Walking through a nanobody design against a bacterial GrpB-domain protein

Target, a GrpB-domain protein of the UPF0157 family from bacteria, a predicted nucleotidyltransferase: MSEAPHSSLETGLIGGIEKREIKIVPWRSEWRDMFHHHAERVQAALGPTLEGIEHIGSTSVAGLAAKPIIDILAIVQDPSREDRYLTALQAAGYELRVREPAFDEHRMFRTPERDVHIHVFPLDSAECRRYLLFRDYLRNCPETRDRYANLKRELSLKDWEDMNAYAEAKTAFIEQVIRQARQKDAPPS
Binder, the starting nanobody: QVQLVETGGGLVQAGGSLRLSCAASGNIDSIFFMGWYRQAPGKQRELVAAISKGGTTNYADSVQGRFTISRDNAKNAVYLQMNSLTPEDTAVYFCNAGDGYYRRLDDRYPYWGQGTQVTVSS

Predicted starting complex, target first:
Amino acid sequence: MSEAPHSSLETGLIGGIEKREIKIVPWRSEWRDMFHHHAERVQAALGPTLEGIEHIGSTSVAGLAAKPIIDILAIVQDPSREDRYLTALQAAGYELRVREPAFDEHRMFRTPERDVHIHVFPLDSAECRRYLLFRDYLRNCPETRDRYANLKRELSLKDWEDMNAYAEAKTAFIEQVIRQARQKDAPPS
Amino acid sequence: QVQLVETGGGLVQAGGSLRLSCAASGNIDSIFFMGWYRQAPGKQRELVAAISKGGTTNYADSVQGRFTISRDNAKNAVYLQMNSLTPEDTAVYFCNAGDGYYRRLDDRYPYWGQGTQVTVSS
Repeated sequence: MSEAPHSSLETGLIGGIEKREIKIVPWRSEWRDMFHHHAERVQAALGPTLEGIEHIGSTSVAGLAAKPIIDILAIVQDPSREDRYLTALQAAGYELRVREPAFDEHRMFRTPERDVHIHVFPLDSAECRRYLLFRDYLRNCPETRDRYANLKRELSLKDWEDMNAYAEAKTAFIEQVIRQARQKDAPPS
Repeated sequence: QVQLVETGGGLVQAGGSLRLSCAASGNIDSIFFMGWYRQAPGKQRELVAAISKGGTTNYADSVQGRFTISRDNAKNAVYLQMNSLTPEDTAVYFCNAGDGYYRRLDDRYPYWGQGTQVTVSS
């Protein structure tokens, strides 16, 4: 499951619900190397179809304890045009796991090892802006970063029915941080 | 903080060539992608070419086959070889560096040079 913010339940699962043990570990610089390796692969696979690429989620925030799952944002013009990227990502070794047309045409691809998630969104996605706003706030606010780490540890001690329920339990915290981030960036009234 | 210094712009006849250079200094650990953007008068800044630390390249369609981006990781420098130039290539060219890239301008992680003018006369 992604450490990146998501505003609703993940109902577009392909291959059914999976139960995984949630383990929060200290931040590791090797996560940056993993992002670089997979970003290379995605860039090579998609070429000009790739409109943008970024490291997102908890592994993109230095010092943030997290699940060891790399989240990558891959921007394409129109994610509903799967013919433009699906075969290329599959040939590069990624499996389509999530299809969510109702959430900015989101698609999520995953490595067979389940340690990398590629999130496909369109160019002007509000969901993309939420991922980046949350990441950037945590990068600049160690106190909030550490509170998020503690929340994730507390939730990881519970026996969740599926990983979507875990992500939803984090939603209130994520929404609060996004509201705070928008207030800091808003022009004075 | 990352500083980017561009060199190599100038005036050239159509069909000619130029080579742009950009050197990065400062906190270079935050640099995975380096690239060149350009802005013609009255137009938005657009990606020309990007290259990752591992050497993977992306080019704008309008320059594919004519321009070559390359990178020297030991010098933290990126180069743009521009061949078969046309008046449509006239623009200010900006070096960019960051952890990600966008084909269109994005103000996230922008380390930008001051720009270097390229003018292609007919």

Residues were numbered sequentially along each chain as shown, so the nanobody numbers are not those of a standard antibody scheme. The two chains share many numbers, so each residue is identified here as the target's or the binder's. Each effect described below is the verdict of a structure prediction model on the interface; none has been tested by experiment.

The site on the target had two main parts. One was a helix offering Arg32, Phe35, His36, Ala39, Glu40, Gln43 and Ala44. The other was a strand running from Glu51 through Gly52, Ile53 and Glu54 to His55. Leu123, Leu132 and Arg139 lay around the edges. It was a mixed surface, with greasy patches set among negative charges, chiefly Glu40, Glu51 and Glu54.

The nanobody met this surface with its three binding loops. In CDR1, Phe32 lay against the target's His36, Ala39 and Glu40, while Phe33 sat against Gln43 and Ile53. In CDR2, Ser52, Gly54 and Thr56 all hydrogen-bonded to Glu40. In CDR3, Tyr101 and Arg103 paired backbone to backbone with Ile53 and Glu51, and Tyr102 reached Gly52 and Glu54. In every round, mutations were made to the parent sequence, meaning the best design so far, and were kept only if the result was predicted to be better.

Round one changed a single CDR2 residue, Thr56, to valine: T56V. Against the parent sequence, the T56V variant was predicted to win on affinity, and it became the new parent. Thr56 had hydrogen-bonded to the target's Glu40 and touched Gln43. Val56 gave up the hydrogen bond but lay against Glu40, Gln43 and Ala44, and the binder's Ser52 also came into contact with Glu40. A likely reason is that a nonpolar side chain suited this spot, where the helix offers Ala44 and the carbon chains of its longer residues.

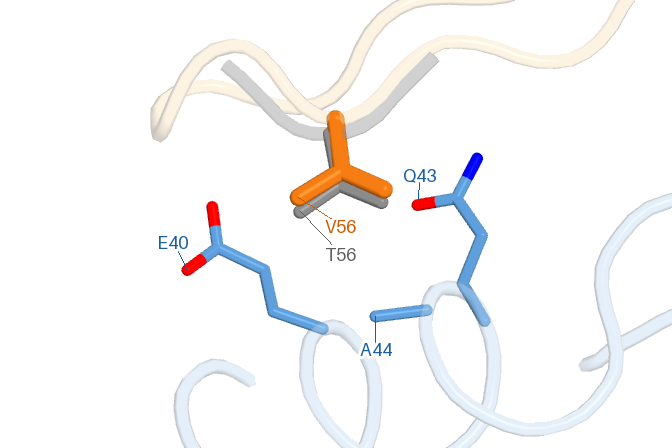
Close-up of T56V, with the old side chain in gray, the new one in orange and the target's Glu40, Gln43 and Ala44 in blue. Here and below, any dashes link polar atoms that lie close in one sampled model; the discussion ignores those that don't recur across predictions.

Round two made two mutations, F32S in CDR1 and Y101S in CDR3. Against the target, this variant was predicted to perform far worse than the parent sequence, which stayed in place. Phe32 had rested on the target's His36 and Glu40, and Tyr101 on Gln43 and Ile53, with a backbone pairing to Ile53. The model could not place the new variant reliably, so its contacts cannot be read. Two small polar serines in place of two large rings probably left too little to fill the space, though the pair does not show which loss mattered more.

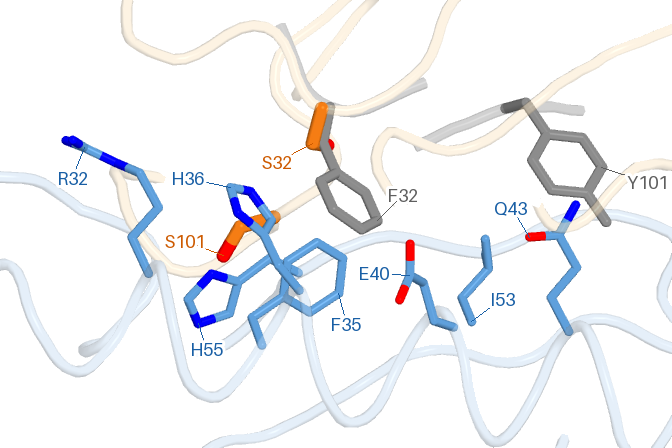
Close-up of F32S and Y101S, laid onto the earlier design's pose, near the target's His36, Glu40, Gln43 and Ile53.

Round three combined F32Y in CDR1 with R104K in CDR3. The interaction between the target and this variant was predicted to suffer, and the parent sequence was kept. Tyr32 held the same contacts with the target's His36 and Glu40 and even added a hydrogen bond to Glu40. Arg104 had lain against Leu123, whereas Lys104 made no lasting contact. The lost contact at 104 may explain the decline, but the two mutations were not tested apart.

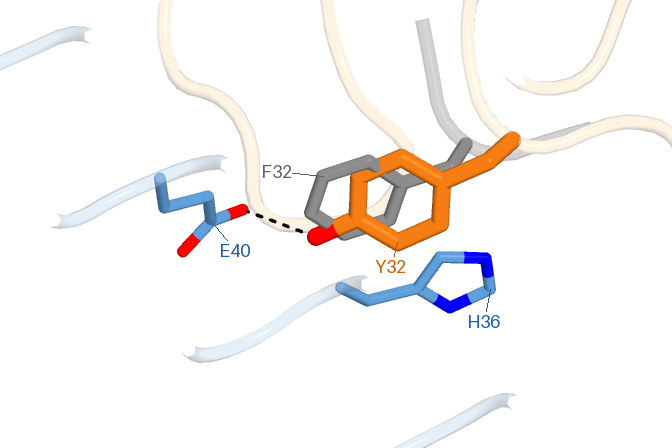
Close-up of F32Y beside the target's His36 and Glu40.

Round four changed two CDR3 residues, Y101R and R104V. What followed for binding was a large predicted impairment, so the parent sequence did not change. Before the change, Tyr101 touched the target's Gln43 and Ile53 and paired with Ile53 through its backbone, while Arg104 rested on Leu123. No trustworthy placement came back for the variant. One plausible reason is that a charged arginine was a poor substitute for an aromatic ring next to Ile53, but the part played by Val104 remains unknown.

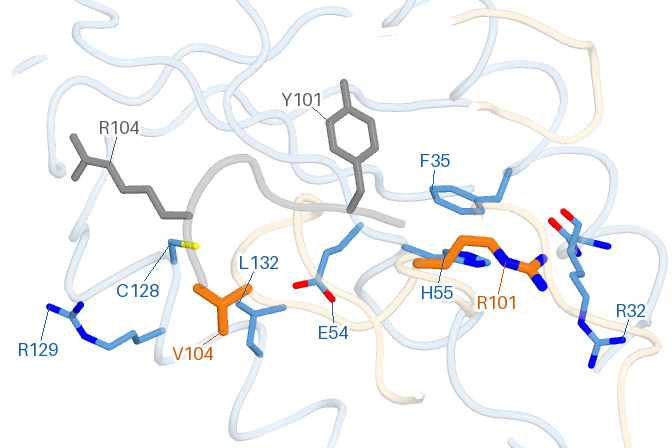
Close-up of Y101R and R104V, laid onto the earlier design's pose, with the target's Phe35, Glu54, His55 and Leu132 among the residues drawn.

Round five paired G54D in CDR2 with Y101P in CDR3. Together, these mutations were predicted to weaken binding to the target severely, and the parent sequence was retained. Gly54 had hydrogen-bonded to the target's Glu40 through its backbone, and Tyr101 had its usual place by Gln43 and Ile53. The pose was again unreliable. Asp54 would bring a negative charge close to the negative Glu40, which may have contributed, but the effect of Pro101 cannot be separated from it.

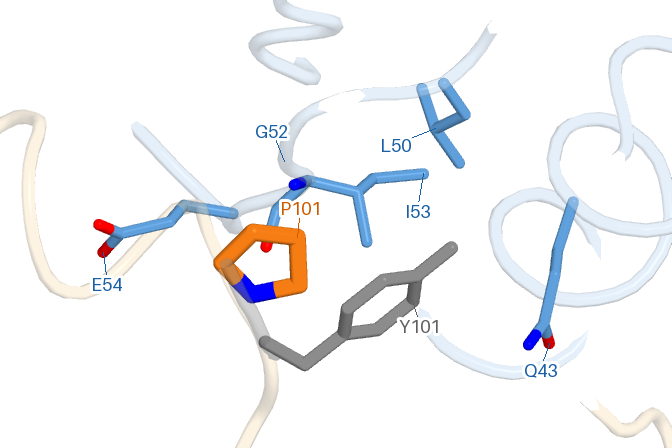
Close-up of Y101P, laid onto the earlier design's pose, near the target's Gln43, Leu50, Gly52, Ile53 and Glu54.

Round six brought in F32N and Y101R. Against the parent sequence, this variant was predicted to lose heavily on affinity, and it was dropped. The same two aromatic contacts were at stake: Phe32 with the target's His36 and Glu40, and Tyr101 with Gln43 and Ile53. The model had no dependable position for either replacement. Swapping two rings for a polar amide and a charged chain probably cost much of the greasy contact, with the blame undivided.

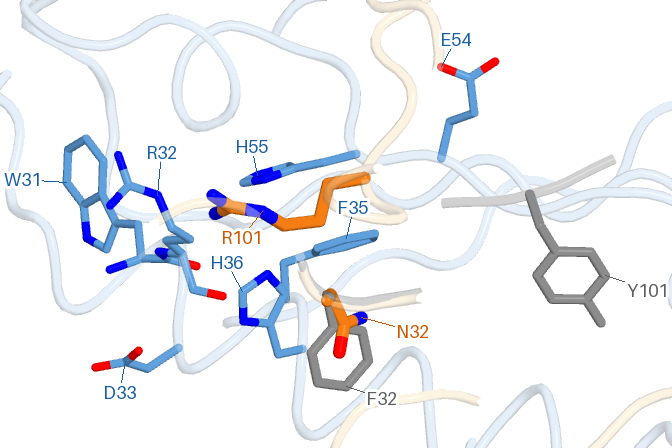
Close-up of F32N and Y101R, laid onto the earlier design's pose, with the target's Arg32, Phe35, His36 and Glu54 among the residues drawn.

Round seven changed neighbors in CDR1, F32P and F33L. Against the target, the double variant was predicted to perform far worse than the parent sequence, which remained the best. Phe32 had lain on His36 and Glu40, and Phe33 on Ala39, Gln43 and Ile53. Neither new residue could be placed with confidence. Both replacements are nonpolar, so added polarity is not the explanation; proline's rigidity may have disturbed the loop, but the contacts do not settle the matter.

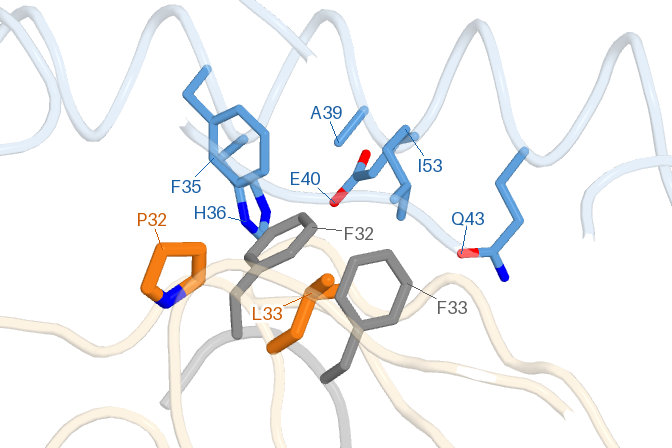
Close-up of F32P and F33L near the target's His36, Ala39, Glu40, Gln43 and Ile53.

Round eight tested Y101F alone, a change that removes only a hydroxyl group. The interaction between the target and the Y101F variant was predicted to be essentially unaffected, so the parent sequence stayed. Phe101 kept its contacts with the target's Gln43 and Ile53, kept the backbone pairing with Ile53, and also touched Leu50. The hydroxyl therefore seems to have contributed little here.

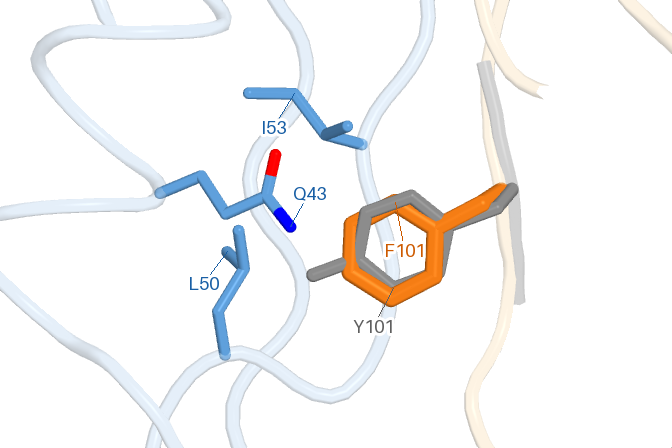
Close-up of Y101F near the target's Gln43, Leu50 and Ile53.

Round nine joined Y101R to R103L, both in CDR3. What followed for binding was a large predicted impairment, and neither mutation was kept. Arg103 had rested on the target's Pro48 and Glu51 and paired with Glu51 through its backbone, next to Tyr101 with its own contacts. The variant had no reliable pose. Leu103 lacks the positive charge that suited a position beside Glu51, which may be part of the reason, along with the arginine at 101.

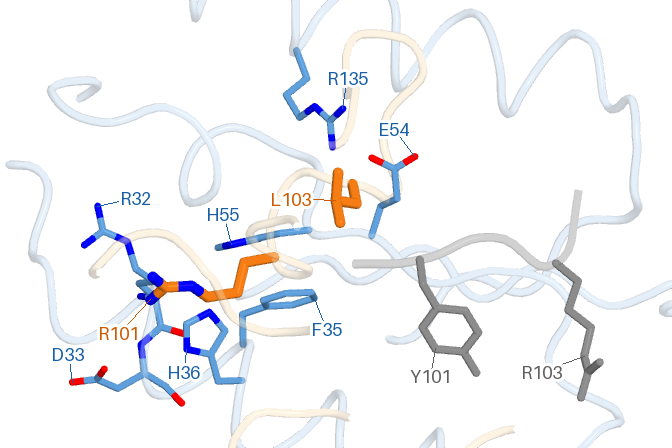
Close-up of Y101R and R103L, laid onto the earlier design's pose, with the target's Phe35, His36, Glu54 and His55 among the residues drawn.

Round ten combined F32L in CDR1 with D99E at the start of CDR3. Together, these mutations were predicted to strengthen binding to the target, and both were carried forward. Leu32 kept the contacts Phe32 had made with His36 and Glu40. Asp99 had only grazed the target's Phe35, His55 and Arg139, whereas the longer Glu99 formed a salt bridge with Arg139. That new pairing of opposite charges is the likelier source of the gain, though the round did not isolate it.

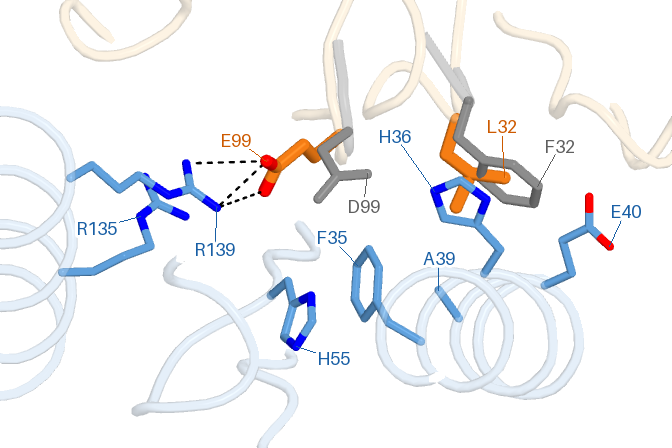
Close-up of F32L and D99E near the target's His36, Glu40 and Arg139.

Round eleven paired Y102E with R104S in CDR3. Against the parent sequence, the variant was predicted to lose by a wide margin on affinity, and it was set aside. Tyr102 had lain against the target's Gly52, Glu54 and Ile75 and hydrogen-bonded to Glu54. Arg104 had formed a salt bridge with Glu51 and touched Leu123. The model did not settle on a pose. Glu102 would put like charges together near Glu54, and Ser104 could not replace arginine's positive charge; either or both may have done the damage.

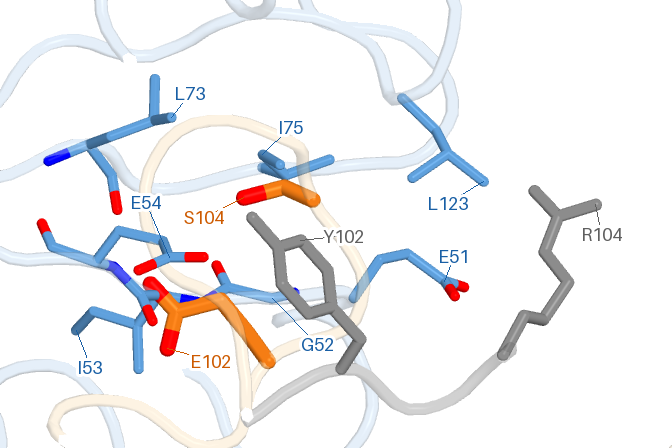
Close-up of Y102E and R104S, laid onto the earlier design's pose, near the target's Glu51, Glu54, Ile75 and Leu123.

Round twelve made one CDR2 mutation, T57Q. Against the target, the T57Q variant was predicted to perform about on par with the parent sequence, which was left as it was. Thr57 had come only marginally near the target's Gln43, and the longer Gln57 did no more. A residue so far out on the rim probably had little influence.

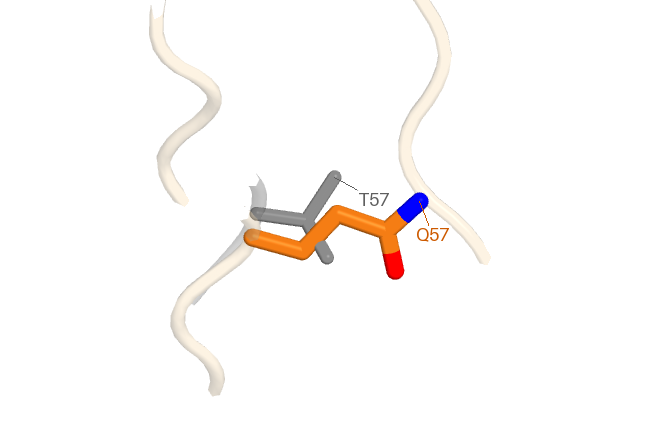
Close-up of T57Q, with no target residue close enough to be drawn.

Round thirteen combined V56I in CDR2 with R103Y in CDR3. The interaction between the target and this variant was predicted to suffer, and the parent sequence was kept. Ile56 stayed on Gln43 and Ala44 and gained a backbone hydrogen bond to Gln43, but it lost its contact with Glu40. Tyr103 kept the backbone pairing with Glu51 but left Pro48 for Leu123. Nearby, Tyr102 lost its hydrogen bond to Glu54, and Arg104 exchanged its salt bridge with Glu51 for one with Asp124. Loss of the positive charge at 103 may have upset this region, although Ile56 could also have played a part.

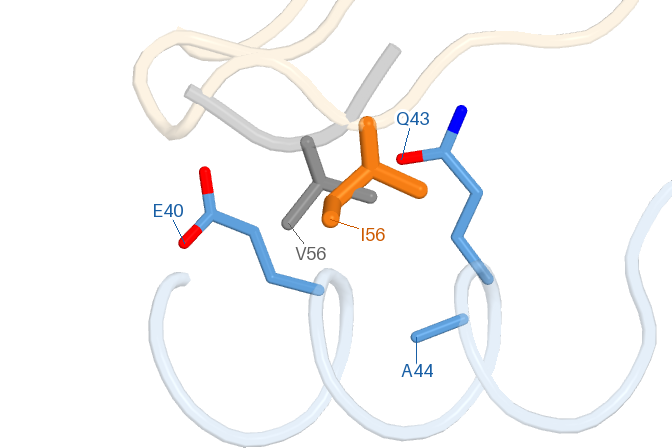
Close-up of V56I near the target's Glu40, Gln43 and Ala44.

Round fourteen tested D29A in CDR1 with N58S in CDR2. What followed for binding was no clear net effect in the prediction, so the parent sequence stood. Residue 29 skirted the target's Arg32 and His36 both before and after. Asn58 had been loosely near Gln43 and Gly47, and Ser58 only near Gln43. With such light contacts at the outset, there was probably little to lose.

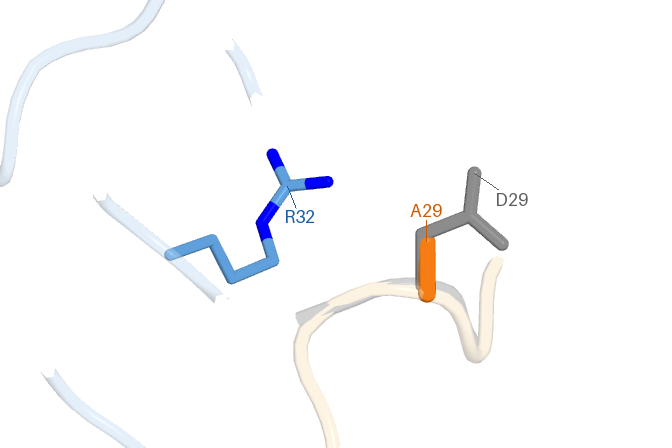
Close-up of D29A near the target's Arg32.

Round fifteen put phenylalanine back at position 32 and added Y101F: L32F with Y101F. This pair was predicted to leave binding to the target about unchanged, and the parent sequence kept its leucine and tyrosine. Phe32 touched His36 and Glu40 just as Leu32 had. Phe101 kept the backbone pairing and its contact with Ile53 but no longer touched Gln43 or Leu50. Position 32 appears to accept either bulky nonpolar side chain.

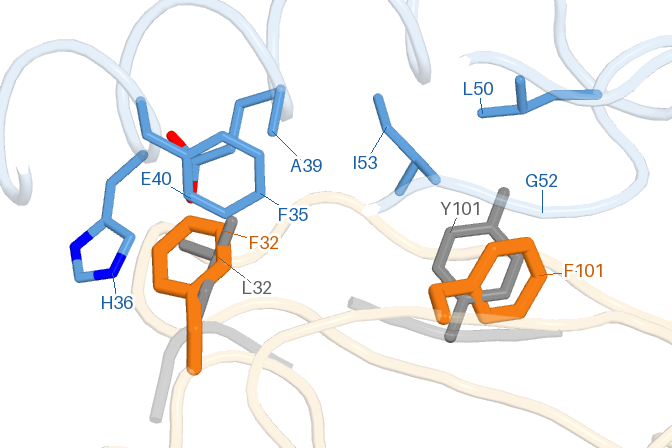
Close-up of L32F and Y101F near the target's His36, Glu40, Leu50 and Ile53.

Round sixteen returned position 99 to aspartate and put tryptophan at 103: E99D with R103W. Against the parent sequence, the variant was predicted to lose on affinity, and it was not kept. Asp99 still formed a salt bridge with Arg139 but now sat close to the like-charged Glu54. Trp103 kept its backbone pairing with Glu51, and its side chain gained a hydrogen bond to that residue's backbone, but contact with Pro48 was lost. Tyr102 lost its hydrogen bond to Glu54, and Arg104 its salt bridge with Glu51. The lost charge pairing around Glu51 may account for the decline, but which mutation caused it is unclear.

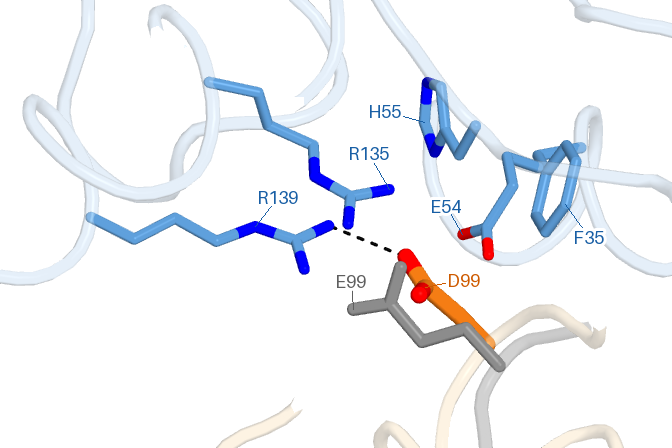
Close-up of E99D near the target's Glu54, His55 and Arg139.

Round seventeen joined Y102W to D106P in CDR3. Against the target, this variant was predicted to perform better than the parent sequence, and it became the new parent. Trp102 kept every contact Tyr102 had made, with Gly52, Glu54 and Ile75, including the hydrogen bond to Glu54. Residue 106 had no lasting contact before or after, while the neighboring Leu105 gained contact with Leu123. Tyr101 lost its side-chain contacts with Gln43, Leu50 and Ile53. Tryptophan's larger aromatic surface may have helped, but the contacts do not fully explain the gain, and Pro106 may share in it.

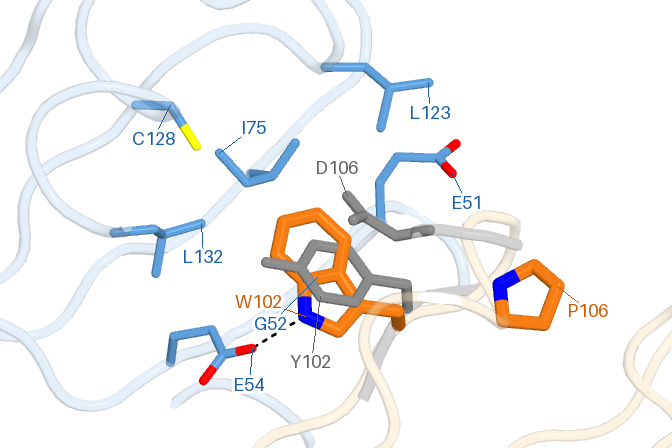
Close-up of Y102W and D106P near the target's Gly52, Glu54, Ile75 and Leu123.

Round eighteen tested F33W in CDR1 with Y101F in CDR3. The interaction between the target and this variant was predicted to be more or less unaffected, so the parent sequence was not replaced. Trp33 stayed on Gln43 but lost Ile53, and Phe101 kept the backbone pairing with Ile53. Lys53 lost its backbone hydrogen bond to Glu40. Position 33 probably tolerated the larger ring because it remained aromatic, although the lost contacts brought no visible gain in return.

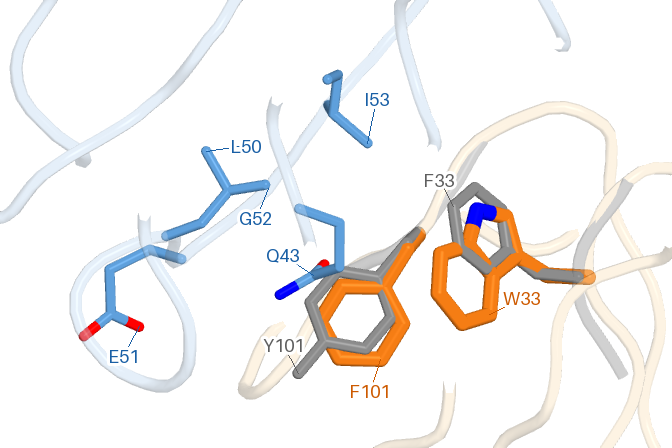
Close-up of F33W and Y101F near the target's Gln43, Leu50 and Ile53.

The best design overall was therefore the parent sequence from round seventeen, carrying T56V, F32L, D99E, Y102W and D106P. It was predicted to bind far better than the starting nanobody, with a confidently modelled interface.

Best design: QVQLVETGGGLVQAGGSLRLSCAASGNIDSILFMGWYRQAPGKQRELVAAISKGGVTNYADSVQGRFTISRDNAKNAVYLQMNSLTPEDTAVYFCNAGEGYWRRLPDRYPYWGQGTQVTVSS

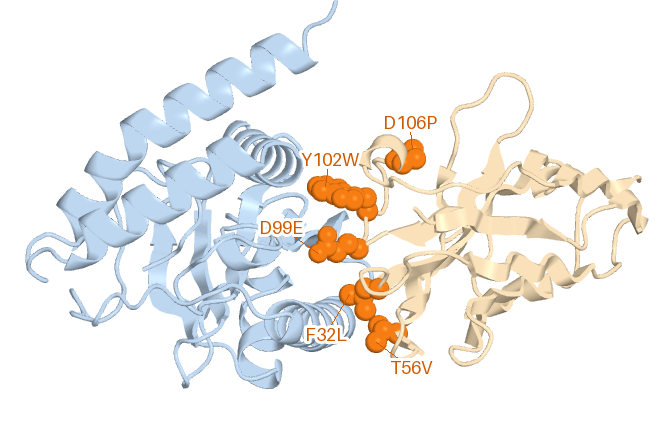
The whole final complex, with the target in pale blue, the binder in pale orange and the side chains that differ from the start shown as orange spheres.

Taken together, the predictions favor a binder that matches both characters of this site. Against the helix, position 32 wants a bulky nonpolar side chain, leucine or phenylalanine, on the target's His36 and Glu40; serine, asparagine and proline all appeared in failed pairs. Position 33 did well with phenylalanine, and tryptophan was tolerated. Position 56 favors valine, the one gain credited to a single mutation, while Ser52 and the backbone of Gly54 hold Glu40. Along the strand, position 101 should stay aromatic, with its backbone paired to Ile53; tyrosine and phenylalanine were about equal, and every variant with serine, arginine or proline there fared far worse, though always alongside a second mutation. Position 102 wants a large aromatic residue that can also hydrogen-bond to Glu54, and a negative charge there looks unwise.

Charge matters at the edges. Arginine at 103 and 104 suits the negative Glu51, and every variant that replaced either one was predicted to be worse, though never in isolation. Glutamate at 99 can pair with Arg139, and its longer reach seems preferable to aspartate's. Positions 29, 57 and 58 had little effect in the changes tried. The main things to avoid are small or polar residues in place of the greasy contacts at 32 and 101, and new negative charges facing Glu40 or Glu54.